Fitting a nanobody to a DsrE/DsrF/DsrH-like protein

The starting design is a nanobody that sits across two helix ends and the neighboring loops and strands of its target, a DsrE/DsrF/DsrH-like protein from Actinomycetota. All structures and binding effects here are computed predictions, not experimental findings.

The target sequence, possibly a single domain: MPRKHLVFFTAADPRTDPGPTWSAYHFAEVAARAGLDAEVRLAGDAVRVAQPDGIADDDRGKELRAKVEAAAGGPFLVSL

The starting nanobody: EVQLVESGGGLVQAGGSLRLSCVASGIIVSKVKMAWYRQPPGNERDWVATIVGDKTYYADSVKGRFTVSRDNAKNTLYLQMNSLEPEDTATYYCWDITNRIWGQGTLVTVSS

Predicted structure:
Amino acid sequence: MPRKHLVFFTAADPRTDPGPTWSAYHFAEVAARAGLDAEVRLAGDAVRVAQPDGIADDDRGKELRAKVEAAAGGPFLVSL
Amino acid sequence: EVQLVESGGGLVQAGGSLRLSCVASGIIVSKVKMAWYRQPPGNERDWVATIVGDKTYYADSVKGRFTVSRDNAKNTLYLQMNSLEPEDTATYYCWDITNRIWGQGTLVTVSS
Repeated sequence: MPRKHLVFFTAADPRTDPGPTWSAYHFAEVAARAGLDAEVRLAGDAVRVAQPDGIADDDRGKELRAKVEAAAGGPFLVSL
Repeated sequence: EVQLVESGGGLVQAGGSLRLSCVASGIIVSKVKMAWYRQPPGNERDWVATIVGDKTYYADSVKGRFTVSRDNAKNTLYLQMNSLEPEDTATYYCWDITNRIWGQGTLVTVSS
């Protein structure tokens, strides 16, 4: 069976606009749980998810932080 | 060349237990992100569990019943399946997430 590699891309700054980065993680998780070969690609300001203070402290940022932490166990890769 | 070979599948009655093995070559299982998936007959593959480093993660449908473990000396990944139900019937695959390599699968049939 051919293996499709689905890349969910984000360049949005998670400190000012966590929504697009949340969506990339969410859709990668959904796709991977359904047996697809999914990956999150972080580019531009989105790489700030790896910084100690790179994610907003508001409710949207807390939701993104939870997604990022859950990705450690997700059956997909996160790459730069 | 990376290879993953699953084994240990078979026929088991509901409520029973089974341990699956995934023997790896060409990689070191402790250094990659690994997963178990299953494909029920006529359906798509579903994620079952992930292991990375010393941490394990499970789909809600198998939490408390299935346990992933690893034997680094044998370069082998295990899936211990307890309290099996007919809906657990599937071909089980190990998946090297890091290198994007699937095994060939091993069939588990749970009879009621």

Numbering runs sequentially along each chain, without an antibody scheme. The nanobody's Lys33, in CDR1, hydrogen bonds to the backbone of target Ala71, Ala72, Gly74 and Phe76. From CDR2, Thr50 and Tyr57 lie against target Gly73. In CDR3, Ile97 covers target Pro75, Phe76 and Leu77, while Trp95 and Arg100 meet target Asp37. Framework residues Tyr37 and Trp47 hydrogen bond to the backbone of target Ala32 and Arg33, respectively. Each trial makes its changes to the nanobody that is the running best.

Is Val52Ser with Thr98Pro better, worse or a tie? A predicted tie, so the starting design stays. Old and new side chains alike only graze the target, position 52 at Ala72 and position 98 at Leu77.

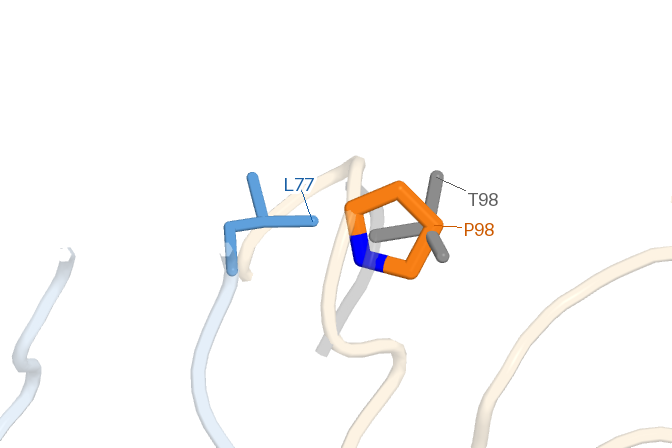
Thr98Pro beside target Leu77, with the old side chain gray, the new one orange and target residues blue. Throughout, dashed lines are the polar contacts of just the one model drawn; some don't hold up in repeat predictions, and the text doesn't count them.

Should Lys33Gln with Thr50Tyr count as a downgrade? Yes, a large predicted one, with no reliable binding pose. Glutamine lacks the charge lysine offers the target backbone, and tyrosine is much bulkier than the threonine that hydrogen bonds to target Gly73. Either could be responsible.

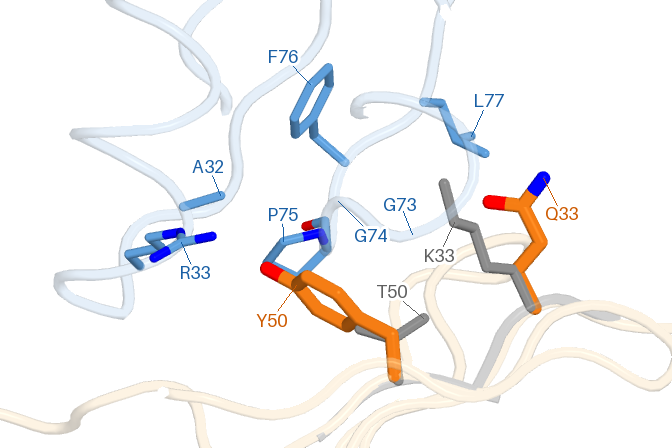
Lys33Gln and Thr50Tyr, overlaid on the earlier pose, near target Ala32, Arg33 and Gly73 through Leu77.

Does Arg100Gln raise predicted binding? It doesn't; it lowers it sharply. Arginine rests against target His5 and forms a salt bridge with Asp37. The shorter, neutral glutamine cannot make that bridge, which may be why the variant finds no convincing fit.

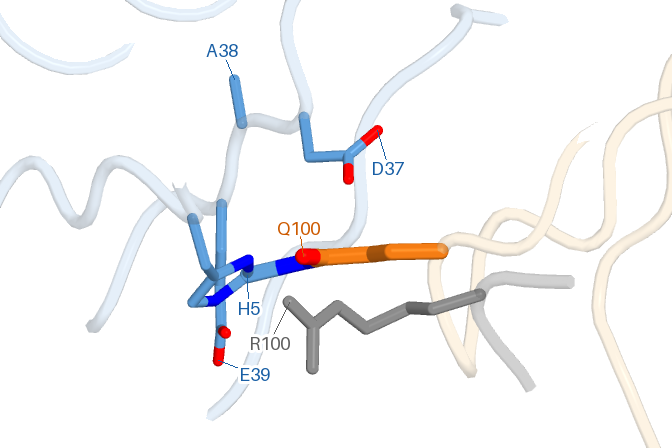
Arg100Gln with target His5, Asp37, Ala38 and Glu39.

Where does Ile97His land: better, worse or level? Far worse, by prediction, and its placement is uncertain. Isoleucine lies on the nonpolar stretch of target Pro75, Phe76 and Leu77, which probably suits a flat, polar ring poorly.

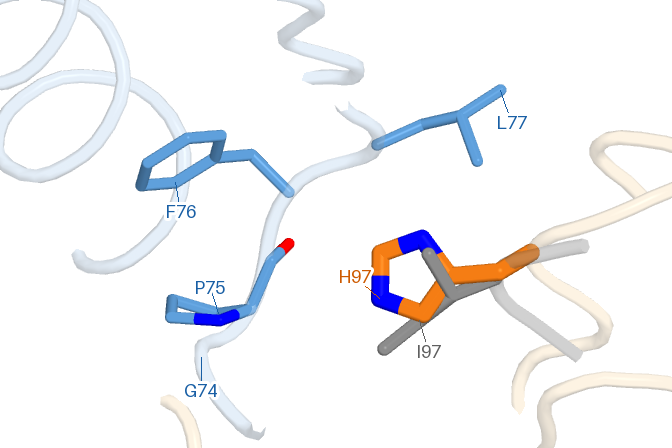
Ile97His with target Gly74 through Leu77.

Is Thr50Ser with Arg100Trp a step down? Yes, a steep one in the predictions, leaving no dependable pose. Serine keeps a hydroxyl but offers target Gly73 less surface, and tryptophan gives up the charge facing target Asp37. Their effects cannot be separated here.

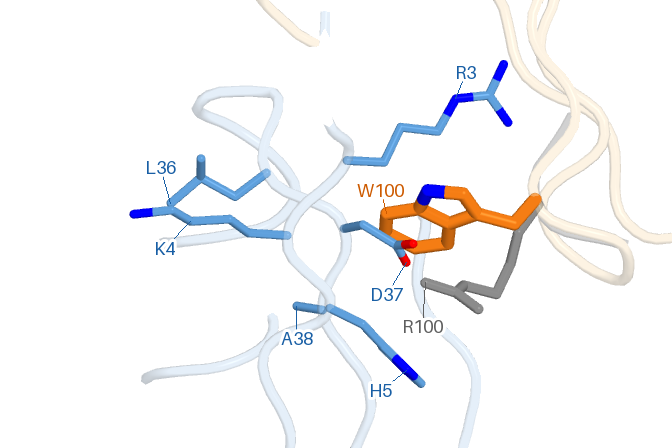
Arg100Trp, overlaid on the earlier pose, near target Arg3, His5 and Asp37.

Does Lys33Arg strengthen binding? It doesn't; predicted binding falls, and the pose is in doubt. Lysine's compact ammonium tip sits where a target helix ends, a place where backbone carbonyls typically lie exposed. Arginine keeps the charge, but its broad, flat tip may fit them less well.

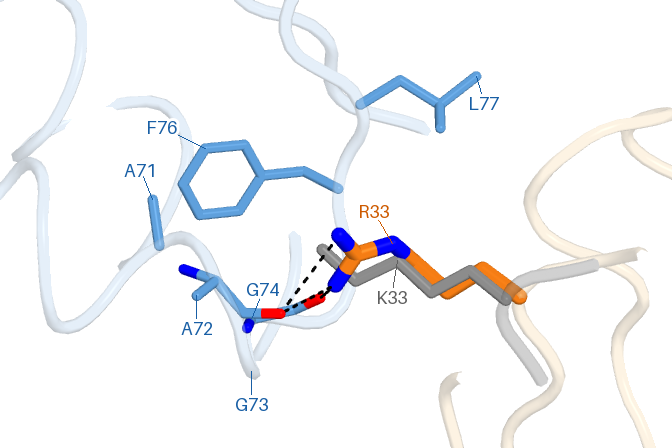
Lys33Arg with target Ala71 through Gly74, Phe76 and Leu77.

Would you tag Thr50Val with Ile97Val as better, worse or a tie? Better, as modelled, and both changes enter the running best. Val50 gives up threonine's hydrogen bond to target Gly73 but touches both Gly73 and Pro75. Val97 meets the same target residues as isoleucine. Small nonpolar side chains seem to suit this surface, though this trial cannot divide the credit.

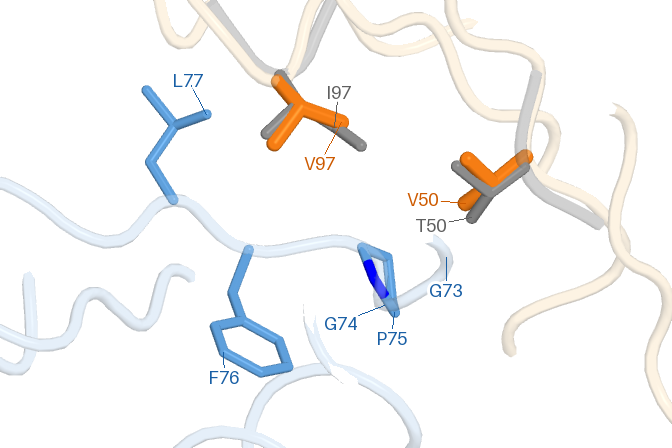
Thr50Val and Ile97Val with target Gly73 through Leu77.

On this new background, is Arg100Gln a downgrade? Yes, again a large predicted one, without a credible pose. Arginine here hydrogen bonds to target His5 as well as pairing with Asp37, and glutamine apparently cannot stand in for it.

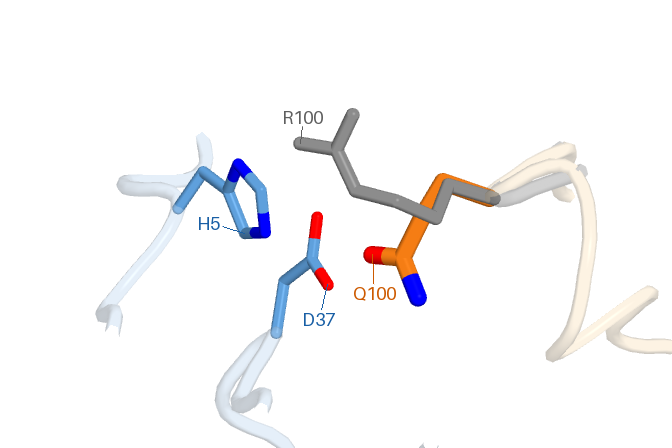
Arg100Gln, overlaid on the earlier pose, near target His5 and Asp37.

Does Val50His improve binding? It doesn't; the computed result is far worse, with no settled fit. Valine lies against target Gly73 and Pro75, where a larger, polar ring probably lacks room.

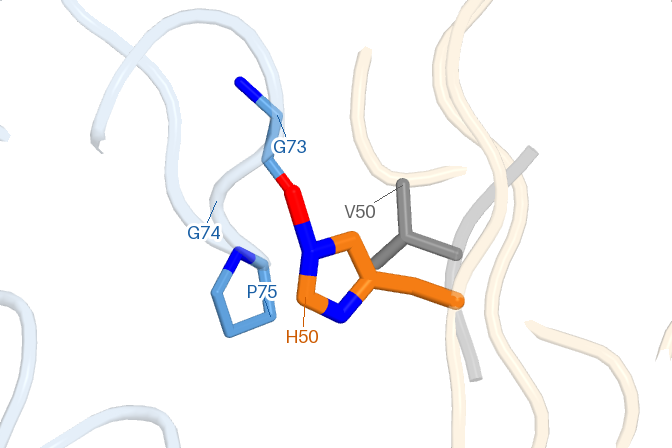
Val50His with target Gly73, Gly74 and Pro75.

How does Thr98Asn rate: better, worse or tied? Better in the predictions, so it joins the running best. Threonine only brushes target Leu77, whereas asparagine settles against it. The closer contact may explain the gain, since no new hydrogen bond to the target appears.

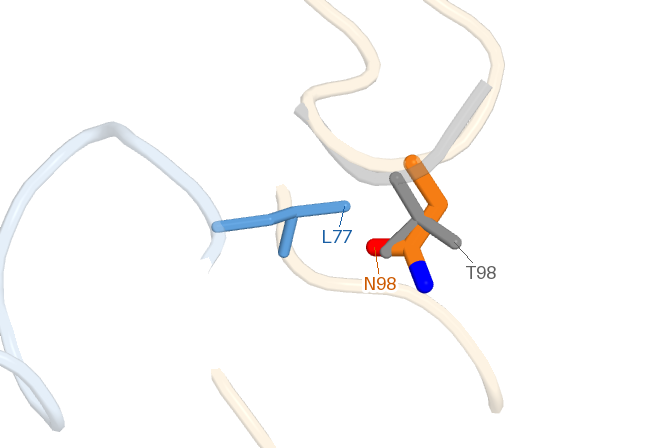
Thr98Asn beside target Leu77.

Is Tyr57Asn a downgrade? No, it is essentially a lateral move by prediction, and Tyr57 stays. Asparagine hardly reaches target Gly73, where the ring rested. The nanobody's Val50 trades target Gly73 and Pro75 for Gly74, and its Tyr37 loses touch with Pro75. The interface seems able to absorb this rearrangement.

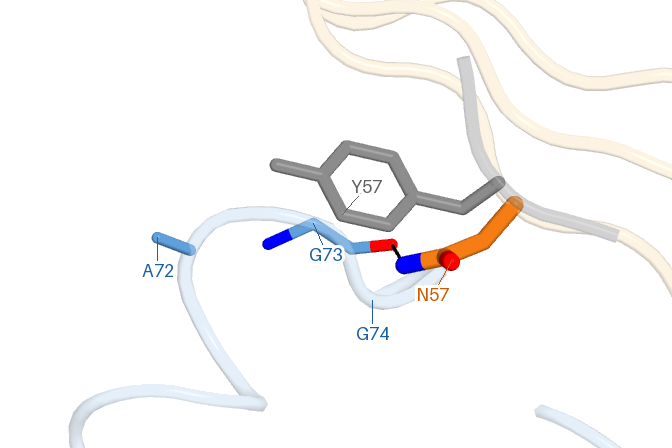
Tyr57Asn with target Ala72, Gly73 and Gly74.

Does Lys33Ser raise binding? It doesn't; predicted binding drops steeply, and no trustworthy pose remains. Serine can donate a hydrogen bond, but it is uncharged and probably too short to reach the target backbone that lysine holds.

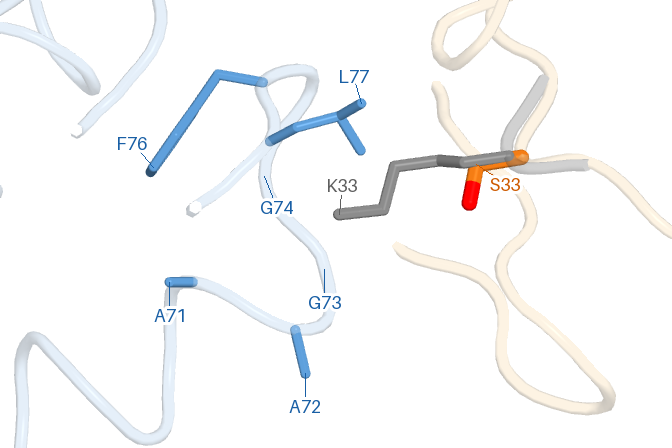
Lys33Ser, overlaid on the earlier pose, near target Ala71 through Gly74, Phe76 and Leu77.

Is Lys33Arg with Val97Thr better, worse or even? Far worse as computed, with the pose unresolved. Arginine has already fared poorly in place of the backbone-binding lysine. Threonine adds a hydroxyl against the nonpolar target Pro75 to Leu77 stretch, though its own cost is unknown.

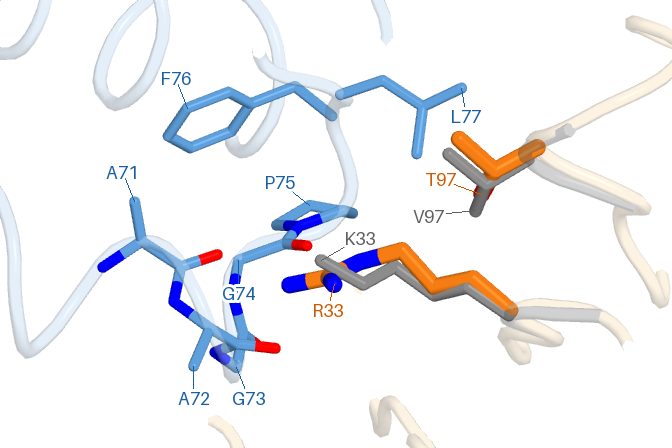
Lys33Arg and Val97Thr, overlaid on the earlier pose, near target Ala71 through Leu77.

Do Lys33Tyr and Trp95Tyr together set the design back? Yes, a long way in the predictions, and the variant cannot be placed with confidence. One change removes lysine's bonds to the target backbone, and the other shrinks the ring against target Asp37. Earlier trials make the lysine the likelier cause.

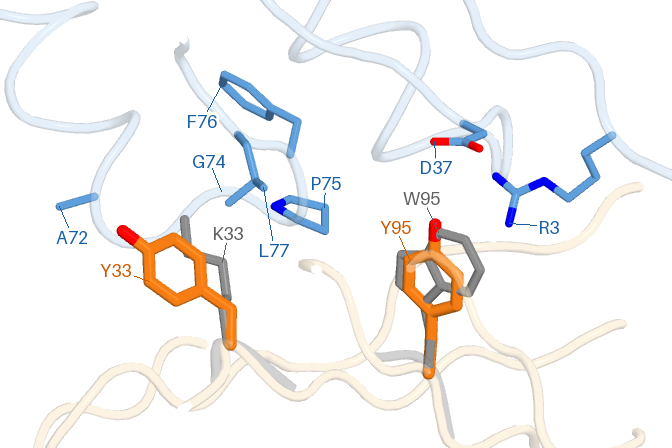
Lys33Tyr and Trp95Tyr, overlaid on the earlier pose, near target Arg3, Asp37, Ala72 and Gly74 through Leu77.

Does Val97Ile, restoring the original residue, help binding? It doesn't; it lowers predicted binding. Both side chains touch target Pro75, Phe76 and Leu77, so the contacts don't explain the difference. The result does suggest that Val97 contributed to the earlier paired gain.

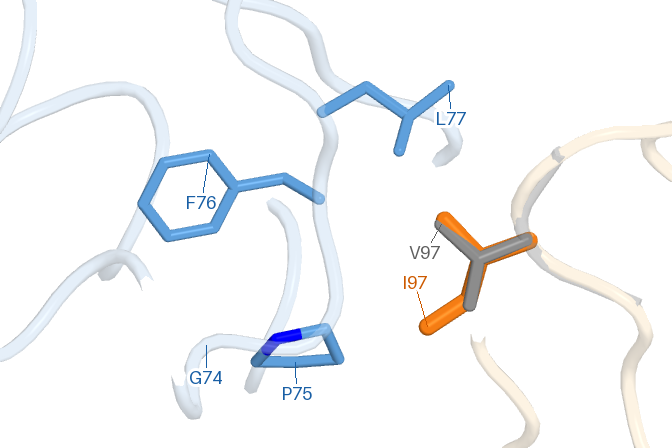
Val97Ile with target Gly74 through Leu77.

What about Lys33Tyr alone: better, worse or a tie? Far worse, the prediction says, with no clear pose. A bulky neutral ring seems unable to reproduce lysine's hydrogen bonds to the target backbone, and this change could account for the loss seen alongside Trp95Tyr.

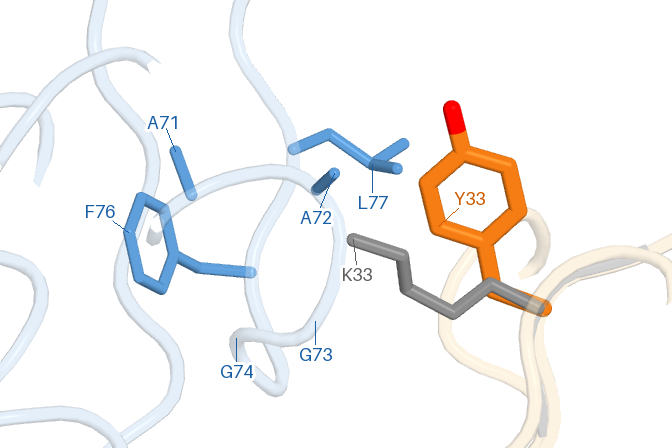
Lys33Tyr, overlaid on the earlier pose, near target Ala71 through Gly74, Phe76 and Leu77.

Is Tyr57Trp with Arg100Ile a downgrade? Yes, a large modelled one that leaves the fit uncertain. Tryptophan enlarges the ring at target Gly73, and isoleucine removes the salt bridge to target Asp37. Earlier losses point toward position 100, but neither change is isolated.

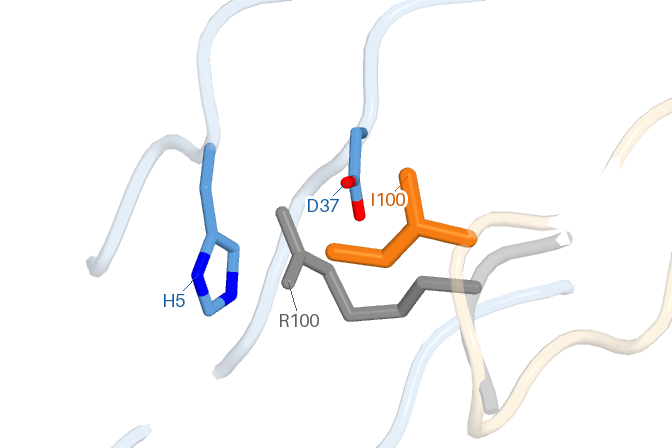
Arg100Ile, overlaid on the earlier pose, near target His5 and Asp37.

Does Trp95Lys raise binding? It does, as predicted, and it enters the running best. Tryptophan merely leans on target Asp37, while lysine forms a salt bridge with it, plausibly a better match for an acidic side chain. The nanobody's Arg100 loses its own bridge to Asp37, and its Trp102 gains contact with target Gly35.

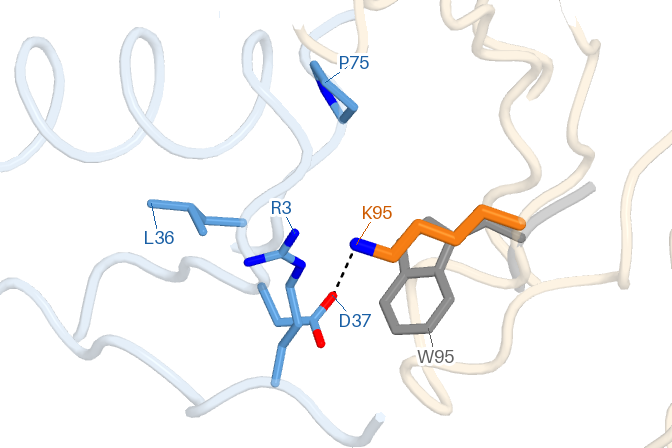
Trp95Lys with target Arg3, Leu36, Asp37 and Pro75.

Is Lys33Gly with Tyr57Gln better, worse or a tie? Far worse by prediction, without a convincing pose. Glycine leaves no side chain to bond to the target backbone, and glutamine replaces the ring on target Ala72 and Gly73. Since Tyr57Asn was tolerated, the missing lysine is the stronger suspect.

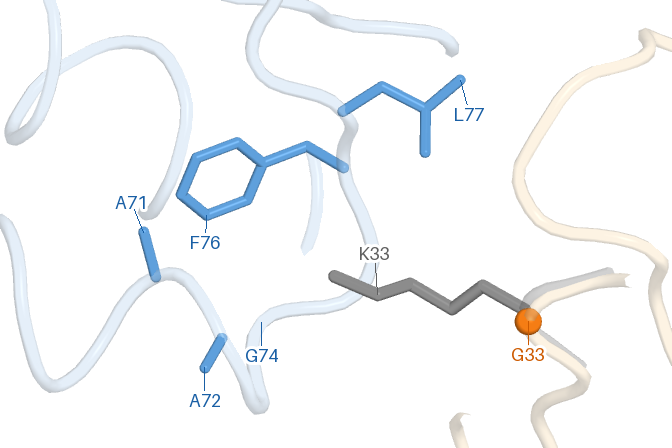
Lys33Gly, overlaid on the earlier pose, near target Ala71, Ala72, Gly74, Phe76 and Leu77.

The best design overall carries Thr50Val, Trp95Lys, Ile97Val and Thr98Asn. It is predicted to bind far better than the start, with a confidently modelled interface.

Its sequence: EVQLVESGGGLVQAGGSLRLSCVASGIIVSKVKMAWYRQPPGNERDWVAVIVGDKTYYADSVKGRFTVSRDNAKNTLYLQMNSLEPEDTATYYCKDVNNRIWGQGTLVTVSS

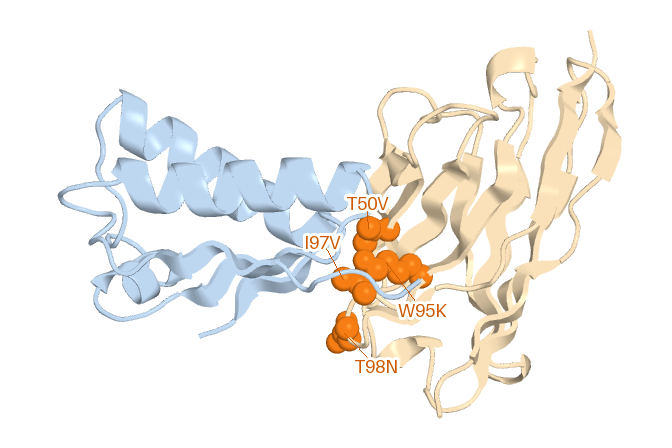
The final complex, with the target pale blue, the nanobody pale orange and side chains that differ from the start as orange spheres.

So what does this target want? The predictions favor lysine at nanobody position 33, bonding to the backbone of target Ala71, Ala72, Gly74 and Phe76. Every variant without it fares worse, even with arginine. They also favor positive charge near target Asp37, with Lys95 making the salt bridge and Arg100 lying against Asp37 and His5. Replacing Arg100 always costs heavily, although that is tested only before Lys95 arrives.

Over target Gly73 through Leu77, the predictions favor small nonpolar side chains, valine at nanobody positions 50 and 97, with Asn98 against target Leu77. Histidine is best avoided at both valine positions, and even isoleucine does less well at 97. Nanobody position 57 is more forgiving, accepting asparagine as well as tyrosine. The framework's Tyr37 and Trp47 hold target Ala32, Arg33 and Pro75, but they are never varied, so their requirements remain open.